The target is the small subunit of exodeoxyribonuclease 7 from Acidobacteriota, part of an enzyme that degrades single-stranded DNA. Its site is a mostly helical surface, rich in leucine, valine and phenylalanine, with acidic and other polar side chains among them.

Target sequence: MTNPNPSFDDGLDRLEALVQRLEAGNLGLEDALREFEEGVGLSRTLQQQLAAAQRRVEVLKQGLGGEYRAEPLEGDQA

The starting design is a 70-residue minibinder that lays its first helix along this surface.

Starting sequence: MSPGDREEERRRINARKIELRSQALKLLILIFKASRQPRIDGGASPAQARHLSSLQAELAETLAELGALP

Modelled complex:
Amino acid sequence: MTNPNPSFDDGLDRLEALVQRLEAGNLGLEDALREFEEGVGLSRTLQQQLAAAQRRVEVLKQGLGGEYRAEPLEGDQA
Amino acid sequence: MSPGDREEERRRINARKIELRSQALKLLILIFKASRQPRIDGGASPAQARHLSSLQAELAETLAELGALP
């Protein structure tokens, strides 16, 4: 655990290791299902962290984030 | 349908479920990596956005197939 943000990178490392175990084919059906359920849990945590970071960036770029339309793609409206 | 046929079909379905679950987790890993990587220009390129959308579409298809299995 040498990463300054261990929850996201650590969770990603754990998820990668879990998938490698599933793909190795060494697990029975019950064990494979248990590993998958753990992976779903990790994925939820990673999703929450990513959504929080994404929300912060969006707020900074656009103030409140609503839909922002650039110039109309219809050209100069002619 | 004979008991042997039902058991063979169940094994096939269970193996497919394991395969789809593994595939879904692999796609999530790729999505997280793509979404996490900062870019020097401070935003996602059109190519990177298409890559992310492609991964998300593959994940949605994988989950739909998994949910359709009994």
């Amino acid at each position: 655990m040498t990463n300054p943000n261990p929850s996201f990178d650590d969770g990603l490392d754990r998820l990668e290791a879990l998938v490698q175990r599933l793909e190795a084919g060494n697990l029975g059906l019950e064990d494979a299902l248990r590993e998958f359920e753990e992976g779903v849990g990790l994925s939820r945590t990673l999703q929450q962290q990513l959504a929080a970071a994404q929300r912060r960036v969006e707020v900074l770029k656009q103030g409140l984030g609503g839909e922002y339309r650039a110039e109309p793609l219809e050209g100069d409206q002619a | 349908m004979s008991p042997g046929d039902r058991e063979e079909e169940r094994r096939r379905i269970n193996a497919r479920k394991i395969e789809l679950r593994s595939q879904a987790l692999k796609l999530l890993i790729l999505i997280f990596k793509a979404s996490r990587q900062p870019r020097i220009d401070g935003g996602a390129s059109p190519a990177q956005a298409r890559h992310l959308s492609s991964l998300q579409a593959e994940l949605a298809e994988t989950l739909a197939e998994l949910g359709a299995l009994p």

All structures and binding effects here come from evaluating computed models, with nothing measured. Each mutant is compared with the parent, meaning the best design at that point.

The first mutant is F32→N, in binder helix 1, where the phenylalanine lies against target L12, L15, S43, L46 and Q47. Carrying this replacement, the binder is predicted to bind better than the parent, so N32 is kept. The asparagine hydrogen-bonds to target S43 and Q47 and still touches L46, while binder L28 gains contact with target V40 and S43. The likely reason is that an amide satisfies polar groups which a phenyl ring can only cover.

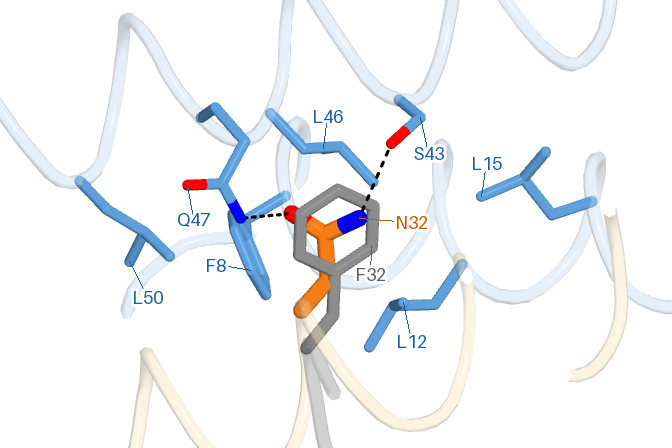
F32→N, with the old side chain in gray, the new one in orange, and target residues including L12, L15, S43, L46 and Q47 in blue. The close-ups each come from a single predicted structure, whose polar contacts are dashed; some don't hold up in repeat predictions, and the text doesn't count them.

L28→E changes the binder leucine one turn earlier, now resting on target V40 and S43. If the binder takes on this replacement, its engagement with the target will likely be enhanced, and E28 joins N32 in the parent. The glutamate stays against target S43 and adds a hydrogen bond to it. Pairing with that hydroxyl seems to be worth more than the nonpolar contact with V40 that is given up.

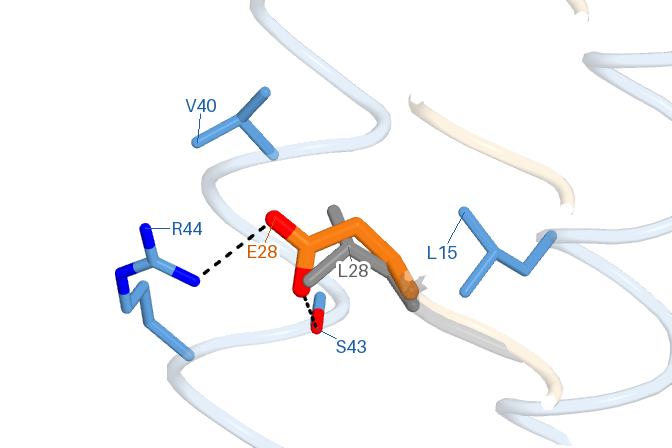
L28→E, with target L15, V40, S43 and R44.

R39→N falls in a binder loop, where the arginine only grazes target L50 and Q54. The models show essentially unaltered binding, and the parent stays. The asparagine finds no consistent partner on the target, but the arginine probably contributes too little to be missed.

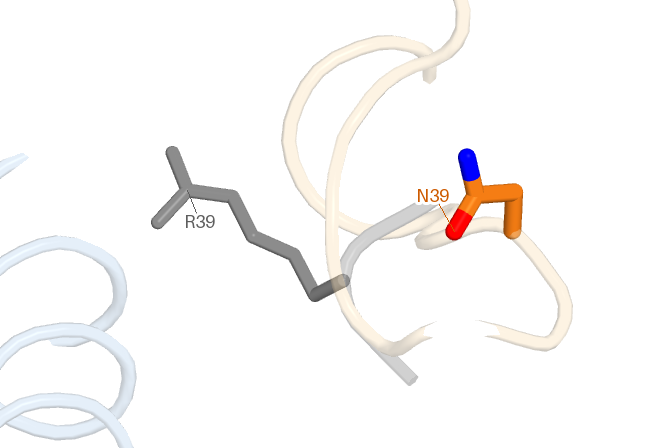
R39→N, with the old binder overlaid on the new pose and no target residue near enough to draw.

I29→G removes a helix 1 side chain that sits against target L15 and E16. The replacement appears strongly detrimental to predicted binding and is dropped. Glycine makes only glancing contact with target L12 and L15, and its neighbors shift. Binder L25 trades target V19 for V40, while binder N32 trades target F8 for L50 and loses its hydrogen bond to S43. Lost packing and glycine's poor helix propensity could both unsettle this stretch.

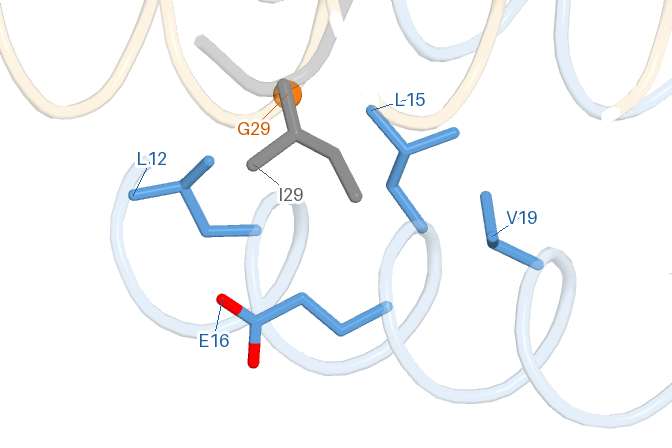
I29→G, with target L12, L15, E16 and V19.

E28→I replaces the binder glutamate that touches and hydrogen-bonds to target S43. The modelled interface is plausibly far less stable afterward, so E28 stays. The mutant cannot be placed on the target with confidence, which leaves no contacts to interpret. Isoleucine, like the original leucine, cannot hydrogen-bond to the serine through its side chain, and its branching close to the backbone may add a problem of fit.

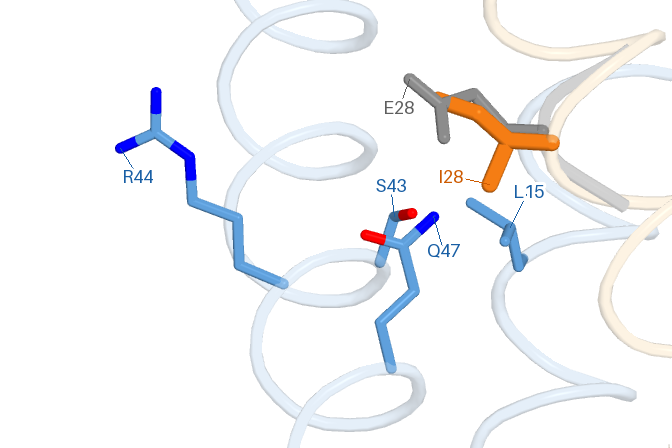
E28→I, with target L15, S43, R44 and Q47.

K26→Q alters a helix 1 lysine that leans on target V19 and forms a salt bridge with E23. With glutamine here, predicted binding is greatly impaired relative to the parent, which keeps its lysine. The glutamine still touches target V19 and hydrogen-bonds to E23, and binder L25 even gains contact with target V40. Since so much survives, the missing positive charge is the likeliest cause: a neutral hydrogen bond apparently cannot stand in for this ion pair.

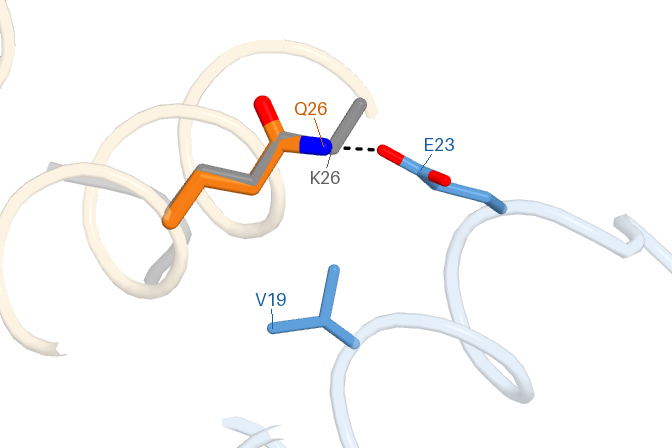
K26→Q, with target V19 and E23.

R39→D reverses the charge of the binder loop residue that brushes target L50 and Q54. Engagement with the target is expected to be preserved, and the parent is unchanged. Like asparagine, the aspartate makes no lasting contact. Positive, neutral and negative side chains fare alike, which suggests that this position bears little of the load.

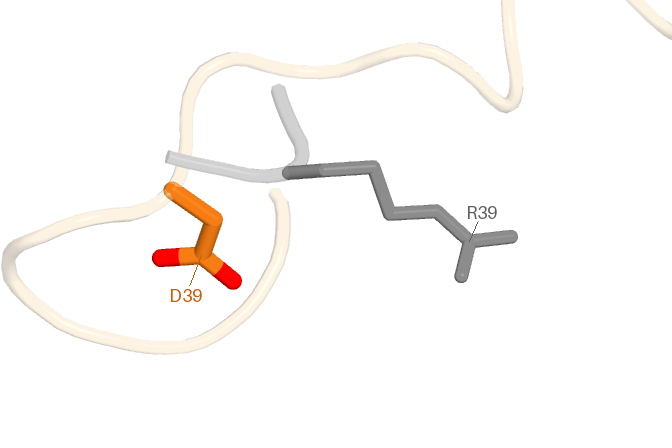
R39→D, with the old binder overlaid on the new pose and no target residue within drawing distance.

S22→Y puts an aromatic ring in helix 1, where the serine touches target E23 and hydrogen-bonds to it. The prediction is severely impaired binding, and the tyrosine is not kept. No reliable bound arrangement emerges. The ring may be too large for the space beside target V19, L22 and E23, although there are no trustworthy contacts to confirm it.

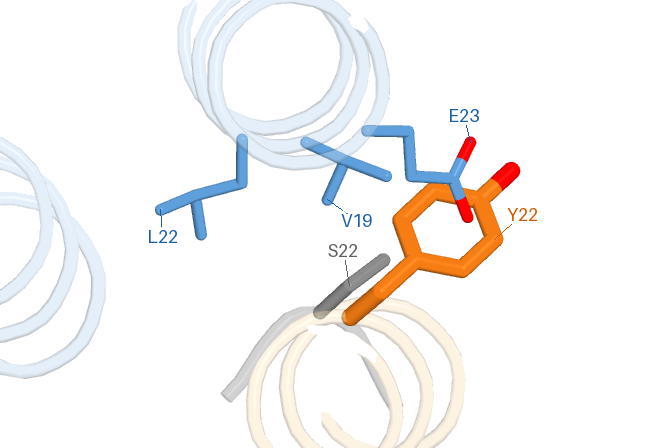
S22→Y, overlaid on the parent's pose, with target V19, L22 and E23.

S22→F exchanges the same binder serine, the partner of target E23, for a ring without a hydroxyl. This too appears highly detrimental to computed binding, so the serine remains. The placement is again uncertain. That both rings fare badly points to their shared bulk and rigidity more than to tyrosine's hydroxyl.

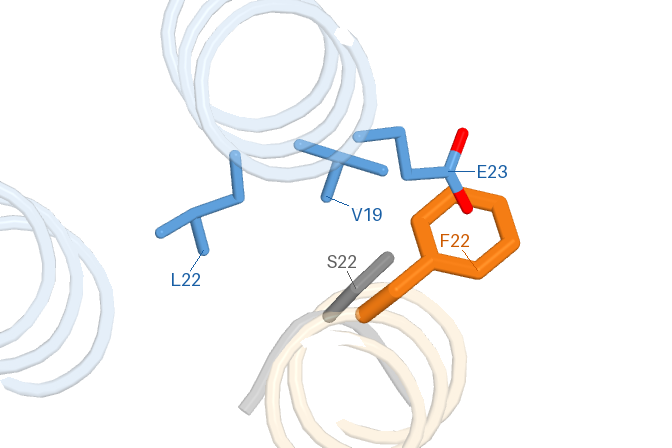
S22→F, overlaid on the parent's pose, with target V19, L22 and E23.

I29→V trims a carbon from the binder isoleucine that meets target L15 and E16. The modelled interface is plausibly as stable as before, and the parent retains I29. Valine keeps those contacts, although binder L25 moves from target V19 to L22 and binder N32 loses touch with target F8. Set beside glycine, this suggests that position 29 needs some nonpolar bulk but allows a little latitude in size.

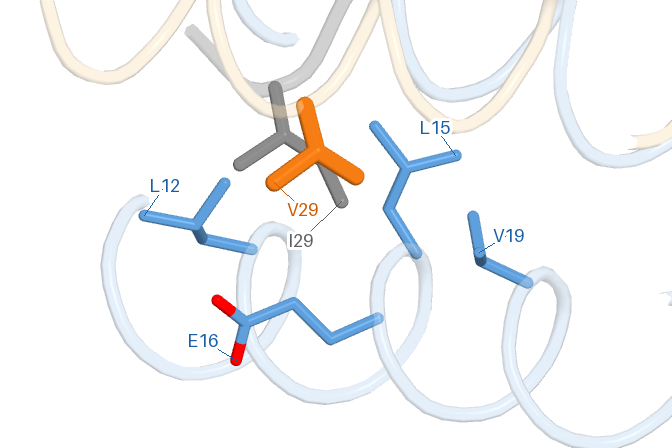
I29→V, with target L12, L15, E16 and V19.

N14→V lies toward the start of binder helix 1, where the asparagine rests against L29 in a target loop. Carrying valine, the binder is predicted to bind far less well than the parent, and the replacement is set aside. The models settle on no dependable pose, so contacts do not explain the loss. Valine might seem a natural partner for leucine, but its branched shape or lack of a polar end may suit this spot poorly.

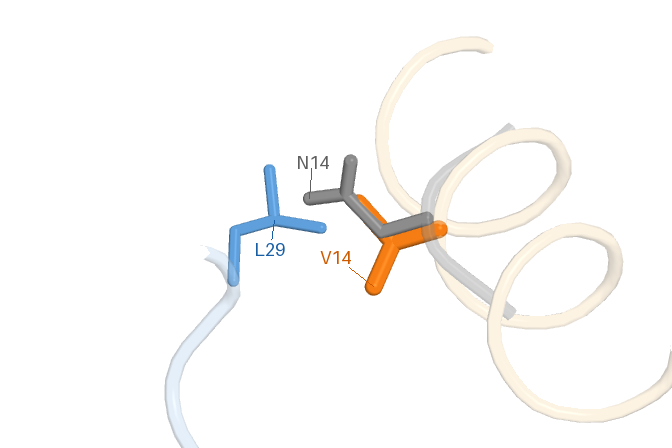
N14→V, overlaid on the parent's pose, with target L29.

K26→E reverses the charge of the binder lysine that contacts target V19 and pairs with E23. Engagement is expected to be badly impaired, and K26 stays. There is no convincing pose, but in the parent's arrangement the new carboxylate would face that of target E23 and presumably repel it. Together with the glutamine mutant, this argues for a positive charge at position 26.

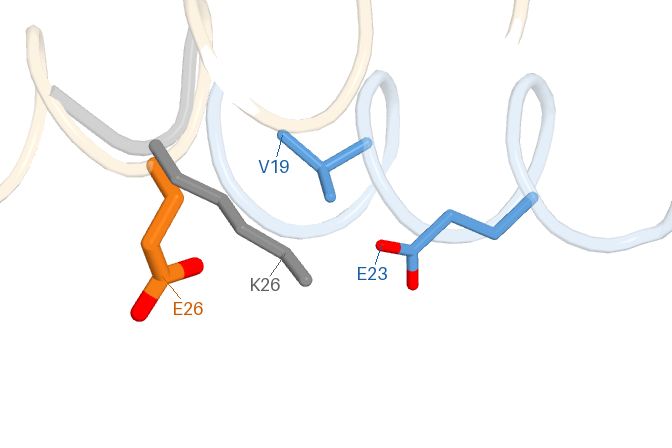
K26→E, overlaid on the parent's pose, with target V19 and E23.

R21→M replaces a helix 1 arginine lying across target L33 and F36. The models give greatly improved binding, and this mutant becomes the parent. Methionine keeps those contacts and also reaches target A32, while binder K17 comes to rest on target L29. This patch is nonpolar, and the arginine has no salt bridge to the target there. Methionine probably offers similar flexible reach without the cost of drawing a charge out of water.

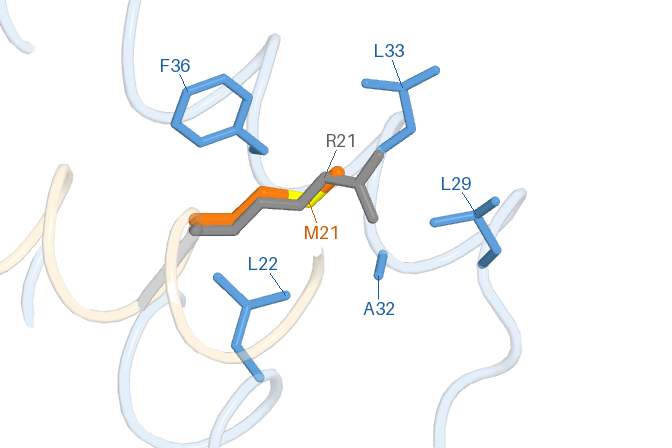
R21→M, with target L22, L29, A32, L33 and F36.

S22→A removes the hydroxyl from the binder serine, which in this parent touches target L22 and hydrogen-bonds to E23. The replacement appears inconsequential for predicted binding and is not carried forward. Alanine keeps the L22 contact and loses the hydrogen bond, while binder S35 gains one to target Q47. The bond from position 22 seems dispensable, though the new one could be compensating.

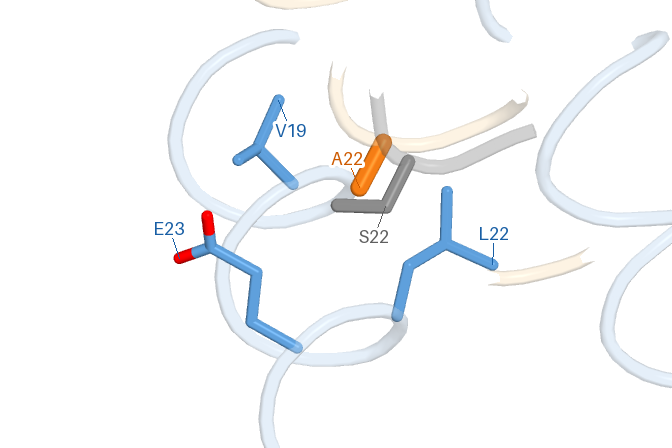
S22→A, with target V19, L22 and E23.

S22→I puts a branched nonpolar side chain in place of that same serine, beside target L22 and E23. The computed interface is plausibly about as stable as the parent's, so S22 is retained. Isoleucine touches both target residues without the hydrogen bond. The position thus seems to accept moderate bulk, with aromatic rings perhaps beyond its limit. The comparison is imperfect, because the aromatic mutants carry binder R21 and this one carries M21.

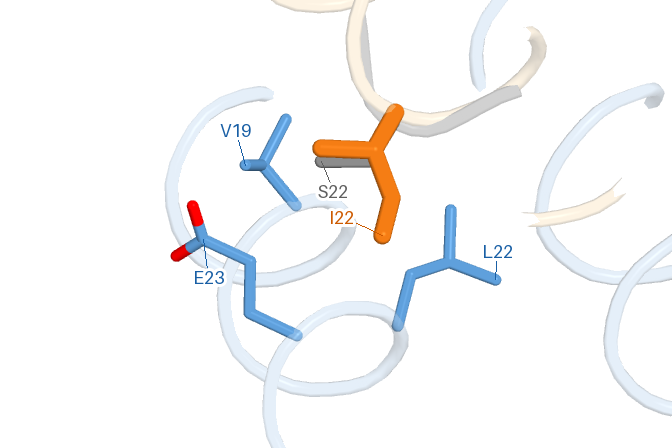
S22→I, with target V19, L22 and E23.

N14→E introduces a charge where the binder asparagine meets target L29. With glutamate, predicted binding is essentially unchanged from the parent, which keeps N14. The new side chain lies against L29 as well. Asparagine and glutamate both have polar ends and lack valine's branch next to the backbone, and either feature might explain why they are tolerated. Here too the parents differ, since the valine mutant lacks M21.

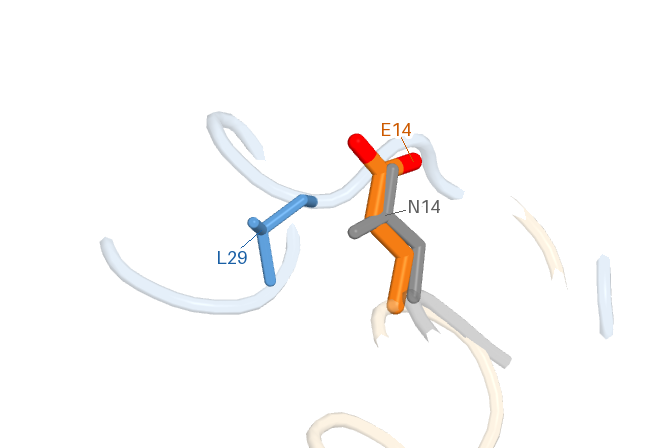
N14→E, with target L29.

The best design overall is R21→M/L28→E/F32→N. It is predicted to bind far better than the starting design, and its interface is modelled with confidence.

Final sequence: MSPGDREEERRRINARKIELMSQALKLEILINKASRQPRIDGGASPAQARHLSSLQAELAETLAELGALP

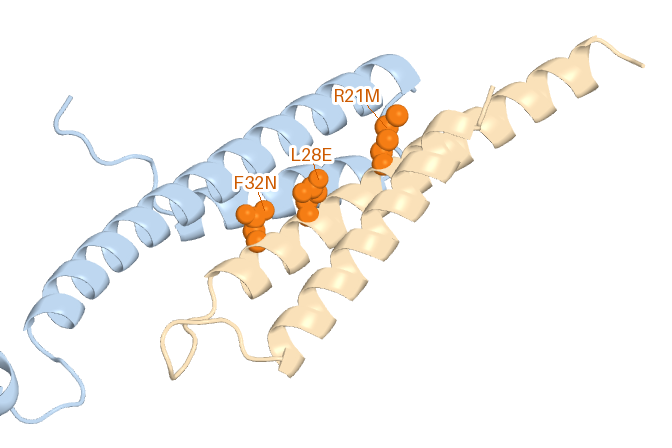
The whole final complex, with the target in pale blue, the binder in pale orange, and the side chains of R21→M/L28→E/F32→N as orange spheres.

What the predictions favor against this target is a helix whose chemistry follows the surface beneath it. Nonpolar side chains belong at binder position 21, where methionine covers target A32, L33 and F36, and at position 29, where isoleucine or valine meets target L15 and E16. Binder I18, A24 and L25, with L66 from helix 2, extend the nonpolar contact, although no mutant tests them. Around target S43 and Q47, the preference turns to hydrogen-bonding side chains, namely binder E28 and N32. Target E23 calls for a positive charge at binder position 26. Binder K33 and R36 form similar, untested salt bridges with target E16 and D9, respectively.

The models allow more freedom at binder loop position 39, accept serine, alanine or isoleucine at 22, and take asparagine or glutamate at 14. They disfavor valine at 14, arginine on the nonpolar patch at 21, aromatic rings at 22, loss or reversal of the charge at 26, glycine at 29, and hydrophobic side chains in place of the hydrogen-bonding ones at 28 and 32.